User: An exposed leucine at the end of a helix sits at the centre of this site on the delta subunit of a bacterial methyl-viologen-reducing hydrogenase.

The target sequence: MARIVGFCCNYTAQVPVDVLEKEGVIGEGVIIRRLPCTGRLQVSELLDAFSDGAEAVFVAGCKMETCHNKTGSLRASKRVKYAKSLIEELGMDPQLVEMFFADRGSTADVVEAIKEMEKRTTKRSA

The starting nanobody: DVQLVESGGGVVQPGGSLRLSCVASGYTSRILIAGWYRQAPGKEREKVAHILGKYNPGYADSAKGRFTISRDESKNTVYLQMNSLRPEDTAAYYCRALDLSTLELYWGQGTLVTVSS

Folding the sequences together gives this model.
């Protein structure tokens, strides 16, 4: 069952989450779903992850300066902003859904997004 | 459209328990029942508990340790188990939900809880 769900643009690095979990770099229950373009990602898809049991959700799109279609990442970020407002209306911390921008092919950028979301989920238990 | 129906309210003595239920009905198949709120006479509606995933409920300070929110995924039902009830818990209790297809937010009609000696 996924604890953290990430929606990543195909231009971002493919992160070997199973290997990284085994090596202790990231925690259990991270799922990455890859998309041709995050600009097509709907708000309902972000919230479906929470309905399915996720504690946190993120989107990783291309950085504006290195992306052929920076409009896609802008649309995704606006949808993430709307998702934040909806989960806030439902009584949740809006920071449990977040937008990140990653360099094309950068494994480090995606791993840092995962670690940030792990931090946000453990912080609320304190 | 979508209707949220709370049940399980009633009159109990201090120290007693009640279990509230919230069930969604309507044409849409994707309703996320996410929490419980309450409104006492003369006060603003306030959050009591939330649950969006199976593993991450949250509670208002006034509810911690006494109330438990849970979900029955097979029946699309959310419960609020209220133990060690106090007169201060007297309020109308409302569930809060989101239609994932339309992104519309809904309140239930409310169920009245009265805690009196």
């Amino acid at each position: 069952m996924a604890r953290i769900v990430g929606f990543c643009c195909n231009y971002t690095a493919q992160v070997p989450v199973d290997v990284l979990e085994k090596e202790g770099v990231i925690g259990e229950g991270v799922i990455i779903r890859r998309l041709p373009c995050t600009g097509r990602l709907q708000v309902s898809e972000l919230l479906d992850a929470f309905s399915d049991g996720a504690e946190a959700v993120f989107v990783a799109g291309c950085k504006m300066e290195t992306c052929h279609n920076k409009t896609g990442s802008l649309r995704a970020s606006k949808r993430v902003k709307y998702a934040k407002s909806l989960i806030e209306e439902l009584g949740m911390d809006p920071q449990l859904v977040e937008m990140f921008f990653a360099d094309r092919g950068s494994t480090a950028d995606v791993v840092e997004a995962i670690k940030e979301m792990e931090k946000r989920t453990t912080k609320r238990s304190a | 459209d979508v209707q949220l129906v709370e049940s399980g309210g009633g009159v109990v003595q201090p120290g007693g328990s009640l279990r509230l239920s919230c069930v969604a009905s309507g044409y849409t198949s994707r309703i996320l029942i996410a929490g419980w709120y309450r409104q006492a006479p003369g006060k603003e509606r306030e959050k009591v508990a939330h649950i969006l995933g199976k593993y991450n409920p949250g509670y208002a300070d006034s509810a911690k340790g006494r109330f438990t929110i849970s979900r029955d995924e097979s029946k699309n039902t959310v419960y609020l188990q209220m133990n060690s009830l106090r007169p201060e818990d007297t309020a109308a209790y409302y569930c809060r939900a989101l239609d994932l297809s339309t992104l519309e937010l809904y309140w239930g009609q409310g169920t009245l809880v009265t805690v009196s000696s």

How do they meet?

Expert: All structures and binding effects here are computed, not measured, and may be mistaken. That leucine is the target's L90, surrounded by binder L32, A34, R96, L98 and L105. Binder R30 and R96 form salt bridges with target D48 and E89. Numbering is sequential along each chain, not by an antibody scheme.

User: In the binder's CDR3, L103 rests on target V43, S44 and L86, and L105 on E89 and L90. Will L103F/L105F let it engage the target more strongly?

Expert: No, less strongly, by prediction. F103 adds target L47 and Y82, and F105 adds L86. These extra contacts don't explain the loss, though two rings may fit the helices awkwardly.

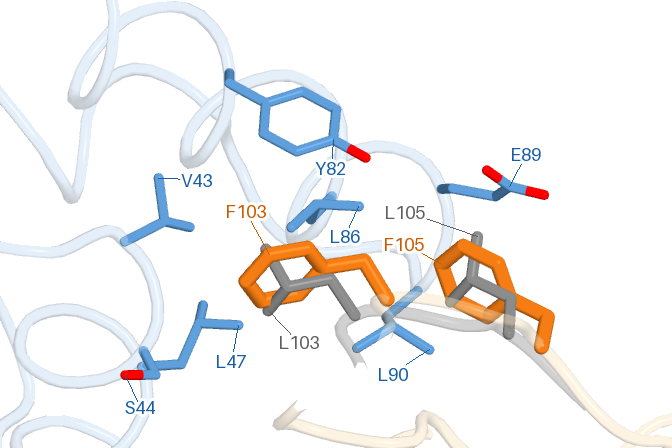
L103F/L105F by target V43, Y82, L86 and L90, with old side chains gray, new ones orange and target residues blue. Only one of the repeated predictions is pictured each time, with dashes for its possible hydrogen bonds; the text counts only contacts that most of the models share.

User: Binder N56 touches target E55, and R96 pairs with E89 while lying against L90. Is binding worse or better with N56S/R96N?

Expert: Far worse, as modelled, and no reliable pose emerges. Asparagine cannot replace arginine's charge or reach, so the missing salt bridge is a likely cause, though N56S may contribute.

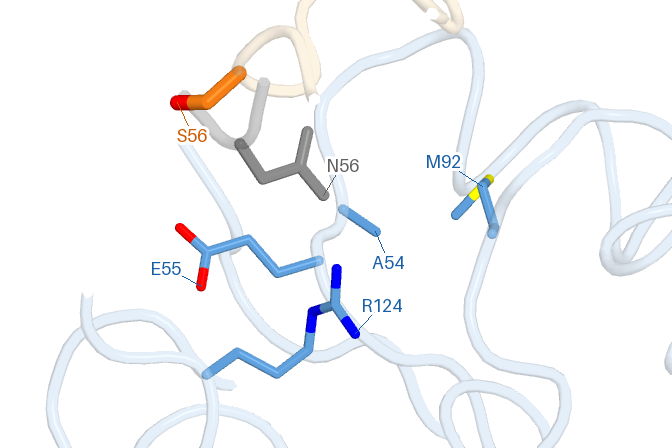
N56S near target E55 and M92.

User: Binder G53 grazes target F50, G53 and A54, and binder A97 grazes L90. In which direction does G53Q/A97R push binding?

Expert: Steeply downward in the prediction, leaving the nanobody's placement uncertain. Both mutations put long side chains where small residues sat, possibly crowding the interface or distorting the loops.

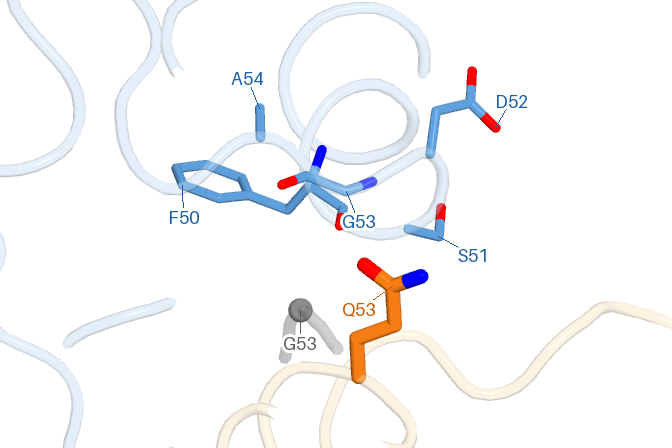
G53Q near target F50, S51 and A54.

User: Will G53A/L103I, at that glycine and the leucine on target V43, S44 and L86, strengthen binding?

Expert: No, predicted binding weakens. Binder A53 meets target S51, while I103 gives up L86 for Y82, to which its backbone hydrogen-bonds. Binder A34 and L98 slip off L90, and I33 moves onto it. That rearranged packing may be the cost.

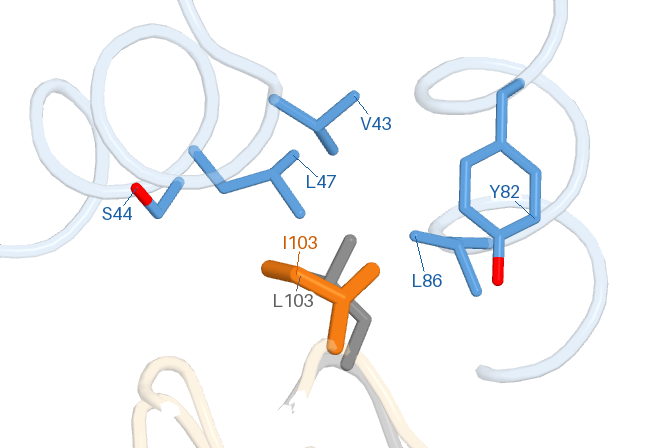
L103I among target V43, S44, Y82 and L86.

User: Binder A34 and R96 both touch target L90, and R96 bridges to E89. Is binding worse or better with A34W/R96Y?

Expert: Worse, the prediction says. The pose shifts, W34 finds no lasting contact, and Y96 keeps L90 without the salt bridge. Both replacements of R96 accompany losses, suggesting its charge matters, although tryptophan's bulk could also be responsible.

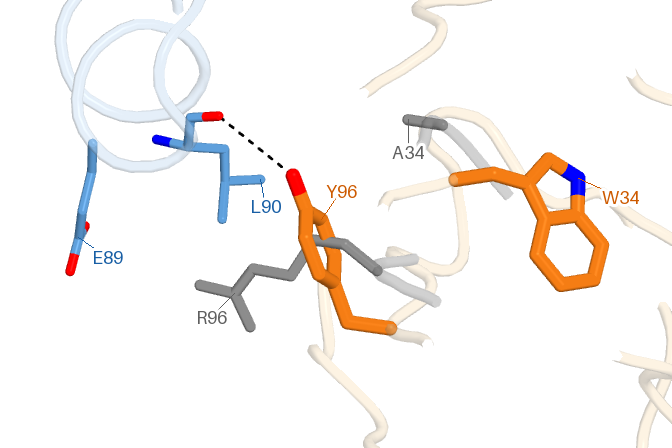
A34W/R96Y beside target E89 and L90.

User: Binder K54 skims target M1 and G53, and L105 lies on E89 and L90. Which way does K54P/L105F push binding?

Expert: Nowhere; predicted binding stays about level, so the start remains the working design. P54 only skims target G53, and F105 again adds L86. A ring seems tolerable at 105, hinting that L103F was the costlier half of the earlier pair.

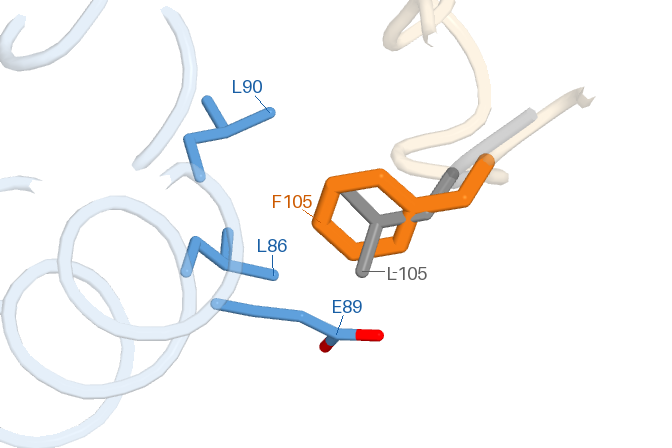
L105F against target L86, E89 and L90.

User: Binder L32 contacts target S51 and L90, and L100 contacts L47. Will L32N/L100I make it engage more strongly?

Expert: No, less strongly in the model, with no dependable pose. Short, polar asparagine may fit poorly beside target L90, or isoleucine's branching may disturb CDR3; the pair doesn't separate them.

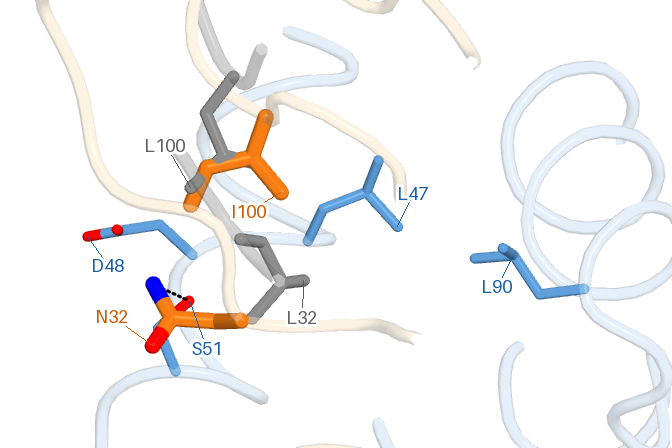
L32N/L100I near target L47, S51 and L90.

User: Binder G53 just brushes the target around F50, and P57 has no steady contact. Is binding worse or better with G53S/P57I?

Expert: Better, by prediction, and this becomes the working design. S53 makes only light contact and I57 nothing steady, but their neighbours move: binder L52 gains target F50, Y55 gains target G53, and N56 trades E55 for M92. Removing the proline may let CDR2 settle differently.

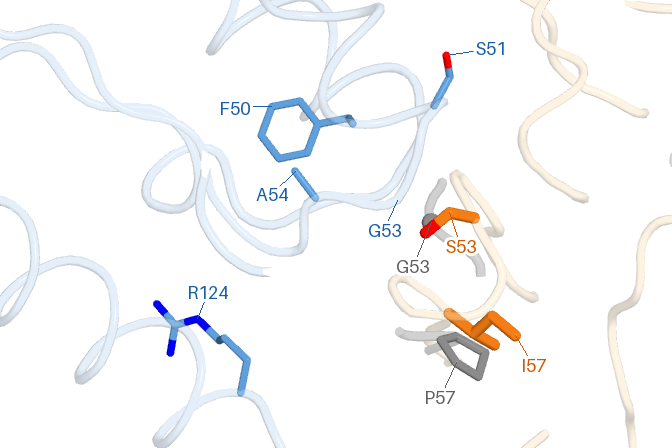
G53S/P57I near target F50, S51 and A54.

User: Binder I33 has no regular partner, and L100 sits on target L47. In which direction does I33L/L100V move binding?

Expert: It stays roughly put in the model, and neither mutation is kept. L33 reaches target L90 and V100 touches S44 as well as L47, while binder N56 loses M92. A smaller hydrophobic residue apparently suffices at 100.

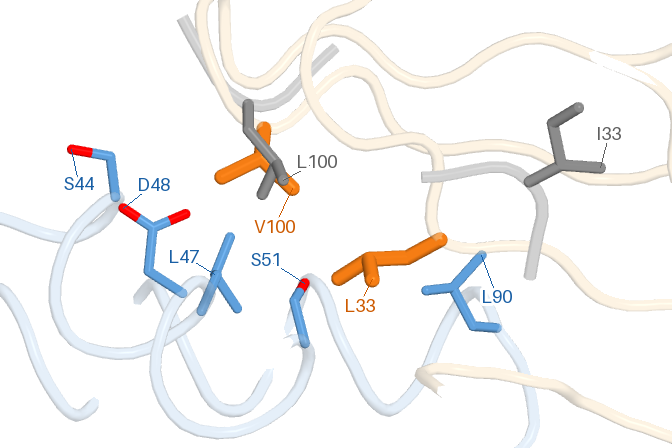
I33L/L100V near target S44, L47 and L90.

User: Binder L32 now only grazes target S51 and L90, while L52 lies on F50 and M92. Will L32Q/L52F tighten binding?

Expert: No, it is predicted to loosen. Q32 barely reaches target S51. F52 exchanges F50 for I87 and L90, keeping M92, and binder A34 loses L90. The ring may be displacing useful packing.

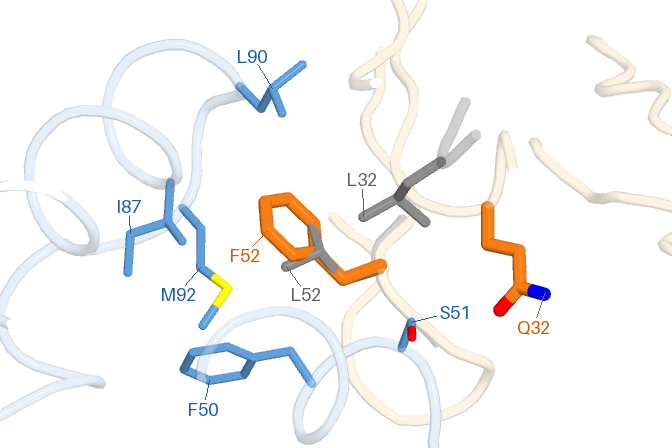
L32Q/L52F near target F50, S51, I87, L90 and M92.

User: Binder R30 pairs with target D48, and A97 lightly touches L90. Is binding worse or better with R30K/A97P?

Expert: Much worse, as computed, without a credible pose. Lysine keeps the charge but lacks arginine's broad hydrogen-bonding head, and proline could disrupt the strand entering CDR3. Either might be responsible.

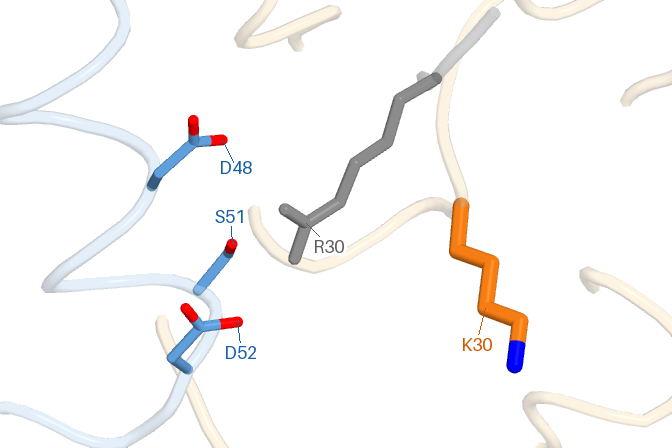
R30K, laid onto the working design's pose, near target D48, S51 and D52.

User: Binder N56 leans on target M92, and L105 on L86, E89 and L90. Which way does N56R/L105R push binding?

Expert: Sharply downward in the prediction, with no settled pose. Target E55 and E89 are nearby, but both positions also face hydrophobic side chains, where burying a charge is probably costly.

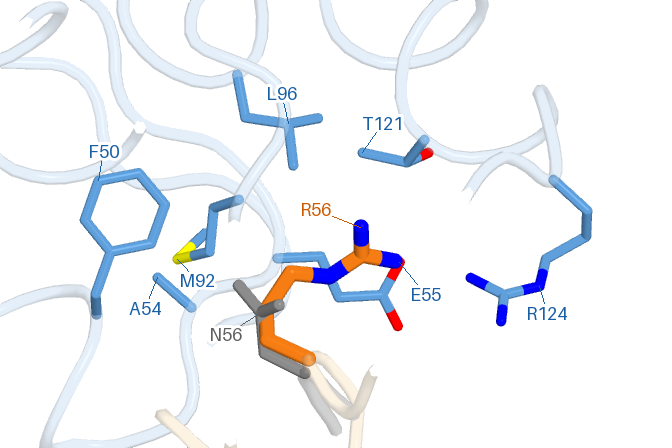
N56R near target F50, E55, M92 and L96.

User: Binder S53 skims target F50, S51 and G53, and Y55 covers M1 and G53. Will S53G/Y55H strengthen engagement?

Expert: No, predicted binding is about as strong, so the working design stands. The restored glycine still skims the surface, and H55 adds target E55. Serine seems dispensable, which points to P57I for the earlier gain, unless histidine is compensating.

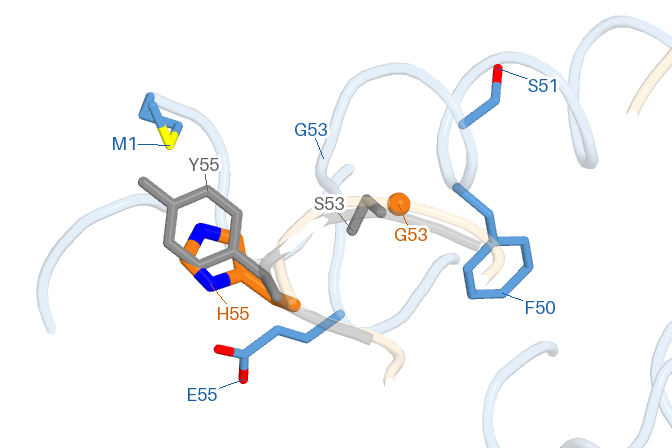
S53G/Y55H near target M1, F50, G53 and E55.

User: Binder L32 brushes target S51 and L90, while H50 touches G91 and M92 and hydrogen-bonds to the G91 backbone. Is binding worse or better with L32Q/H50P?

Expert: Better, as modelled, and both join the working design. Q32 hydrogen-bonds to target S51. P50 gives up histidine's bond but fits against L90, G91 and M92, and binder Y37 switches its hydrogen bonding from the E89 and G91 backbones to that of L90. Compact proline may let the helix end nestle closer. L32Q also appeared in a losing pair, so its partner seems to matter.

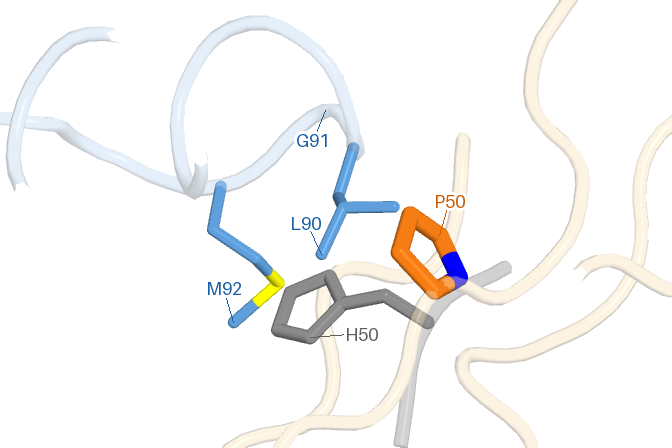
H50P against target L90, G91 and M92.

User: Binder N56 now hydrogen-bonds to target E55's backbone and touches M92, while G58 grazes M92 and R124. In which direction does N56L/G58R push binding?

Expert: Upward, by prediction, and both are carried forward. L56 loses the hydrogen bond but contacts target F50, M92 and L96, and R58 lies along M92. Leucine plausibly suits this oily patch better than the polar residues tried at 56, though R58 may share the credit.

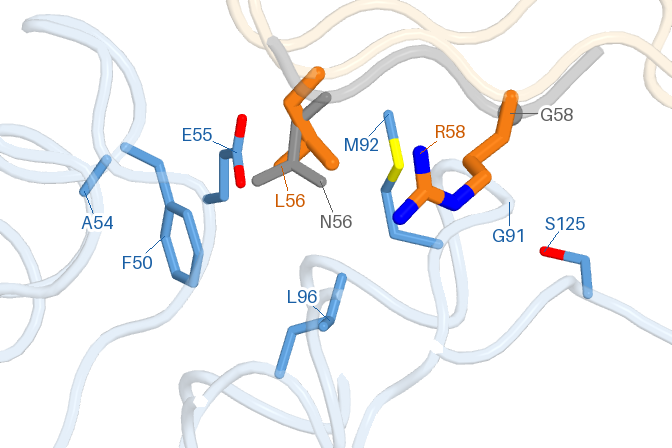
N56L/G58R near target F50, E55, M92 and L96.

User: Binder L52 rests on target F50 and M92, and T102 makes no lasting contact. Will L52F/T102S give stronger binding?

Expert: No, weaker in the model. S102 stays clear of the target. F52 adds L47, I87 and L90, but binder Y37 and P50 lose their packing on L90. Both designs with L52F decline, suggesting the ring crowds its neighbours.

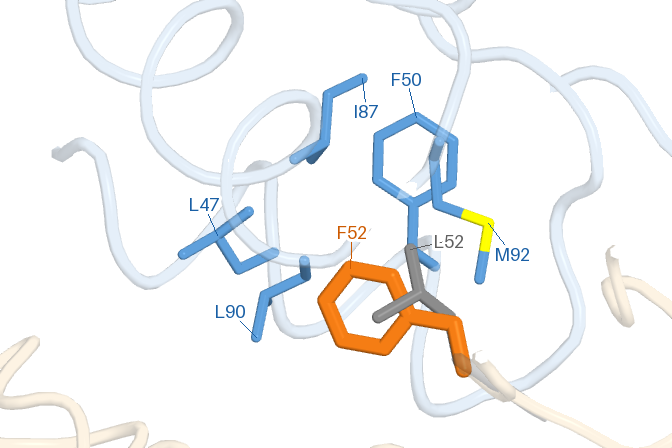
L52F among target L47, F50, I87, L90 and M92.

User: Binder R30 bridges to target D48, and P50 sits against L90 and G91. Is binding worse or better with R30N/P50L?

Expert: Far worse, by prediction, and no trustworthy pose remains. Asparagine cannot form the salt bridge, and leucine may fit badly where proline sat. Both replacements of R30 accompany large losses, though neither came alone.

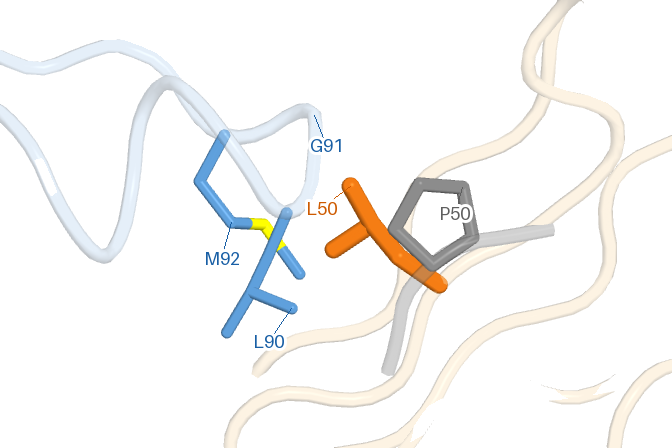
R30N/P50L's leucine, laid onto the working design's pose, beside target L90, G91 and M92.

User: Which design is best overall, and what does this target want?

Expert: The best carries L32Q/H50P/G53S/N56L/P57I/G58R. It is predicted to bind far better than the start, with a confidently modelled interface.

Its sequence: DVQLVESGGGVVQPGGSLRLSCVASGYTSRIQIAGWYRQAPGKEREKVAPILSKYLIRYADSAKGRFTISRDESKNTVYLQMNSLRPEDTAAYYCRALDLSTLELYWGQGTLVTVSS

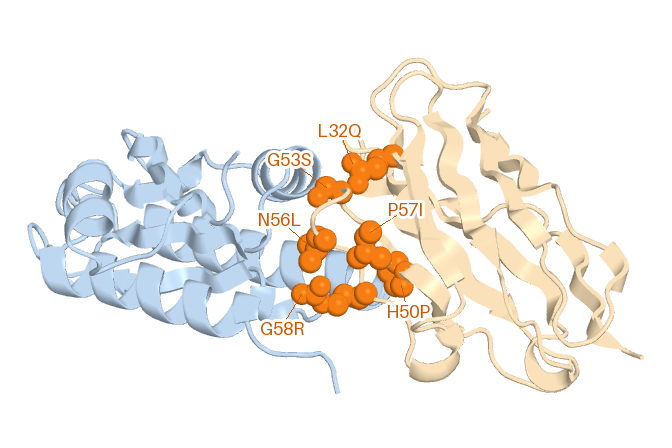
The final complex, with the target pale blue, the binder pale orange and side chains that differ from the start as orange spheres.

The predictions favor close packing around target L90, supplied by binder A34, Y37, P50, R96 and L105, with Y37 and K47 hydrogen-bonding to the backbones of L90 and G91. They favor arginines at binder 30 and 96 for target D48 and E89, and accommodate glutamine at 32 for S51. The target's F50, M92 and L96 patch suits leucines at binder 52 and 56, with R58 alongside, while hydrophobic residues at 100 and 103 cover L47, V43, Y82 and L86.

Since mutations came in pairs, individual blame is inferred. Still, the predictions argue against replacing R30 or R96, putting arginine at 56 or 105, adding rings at 34, 52 or 103, placing a long side chain at 53, or disturbing A97. Touching more target residues is no advantage in itself: the predictions favor side chains that fit without displacing their neighbours.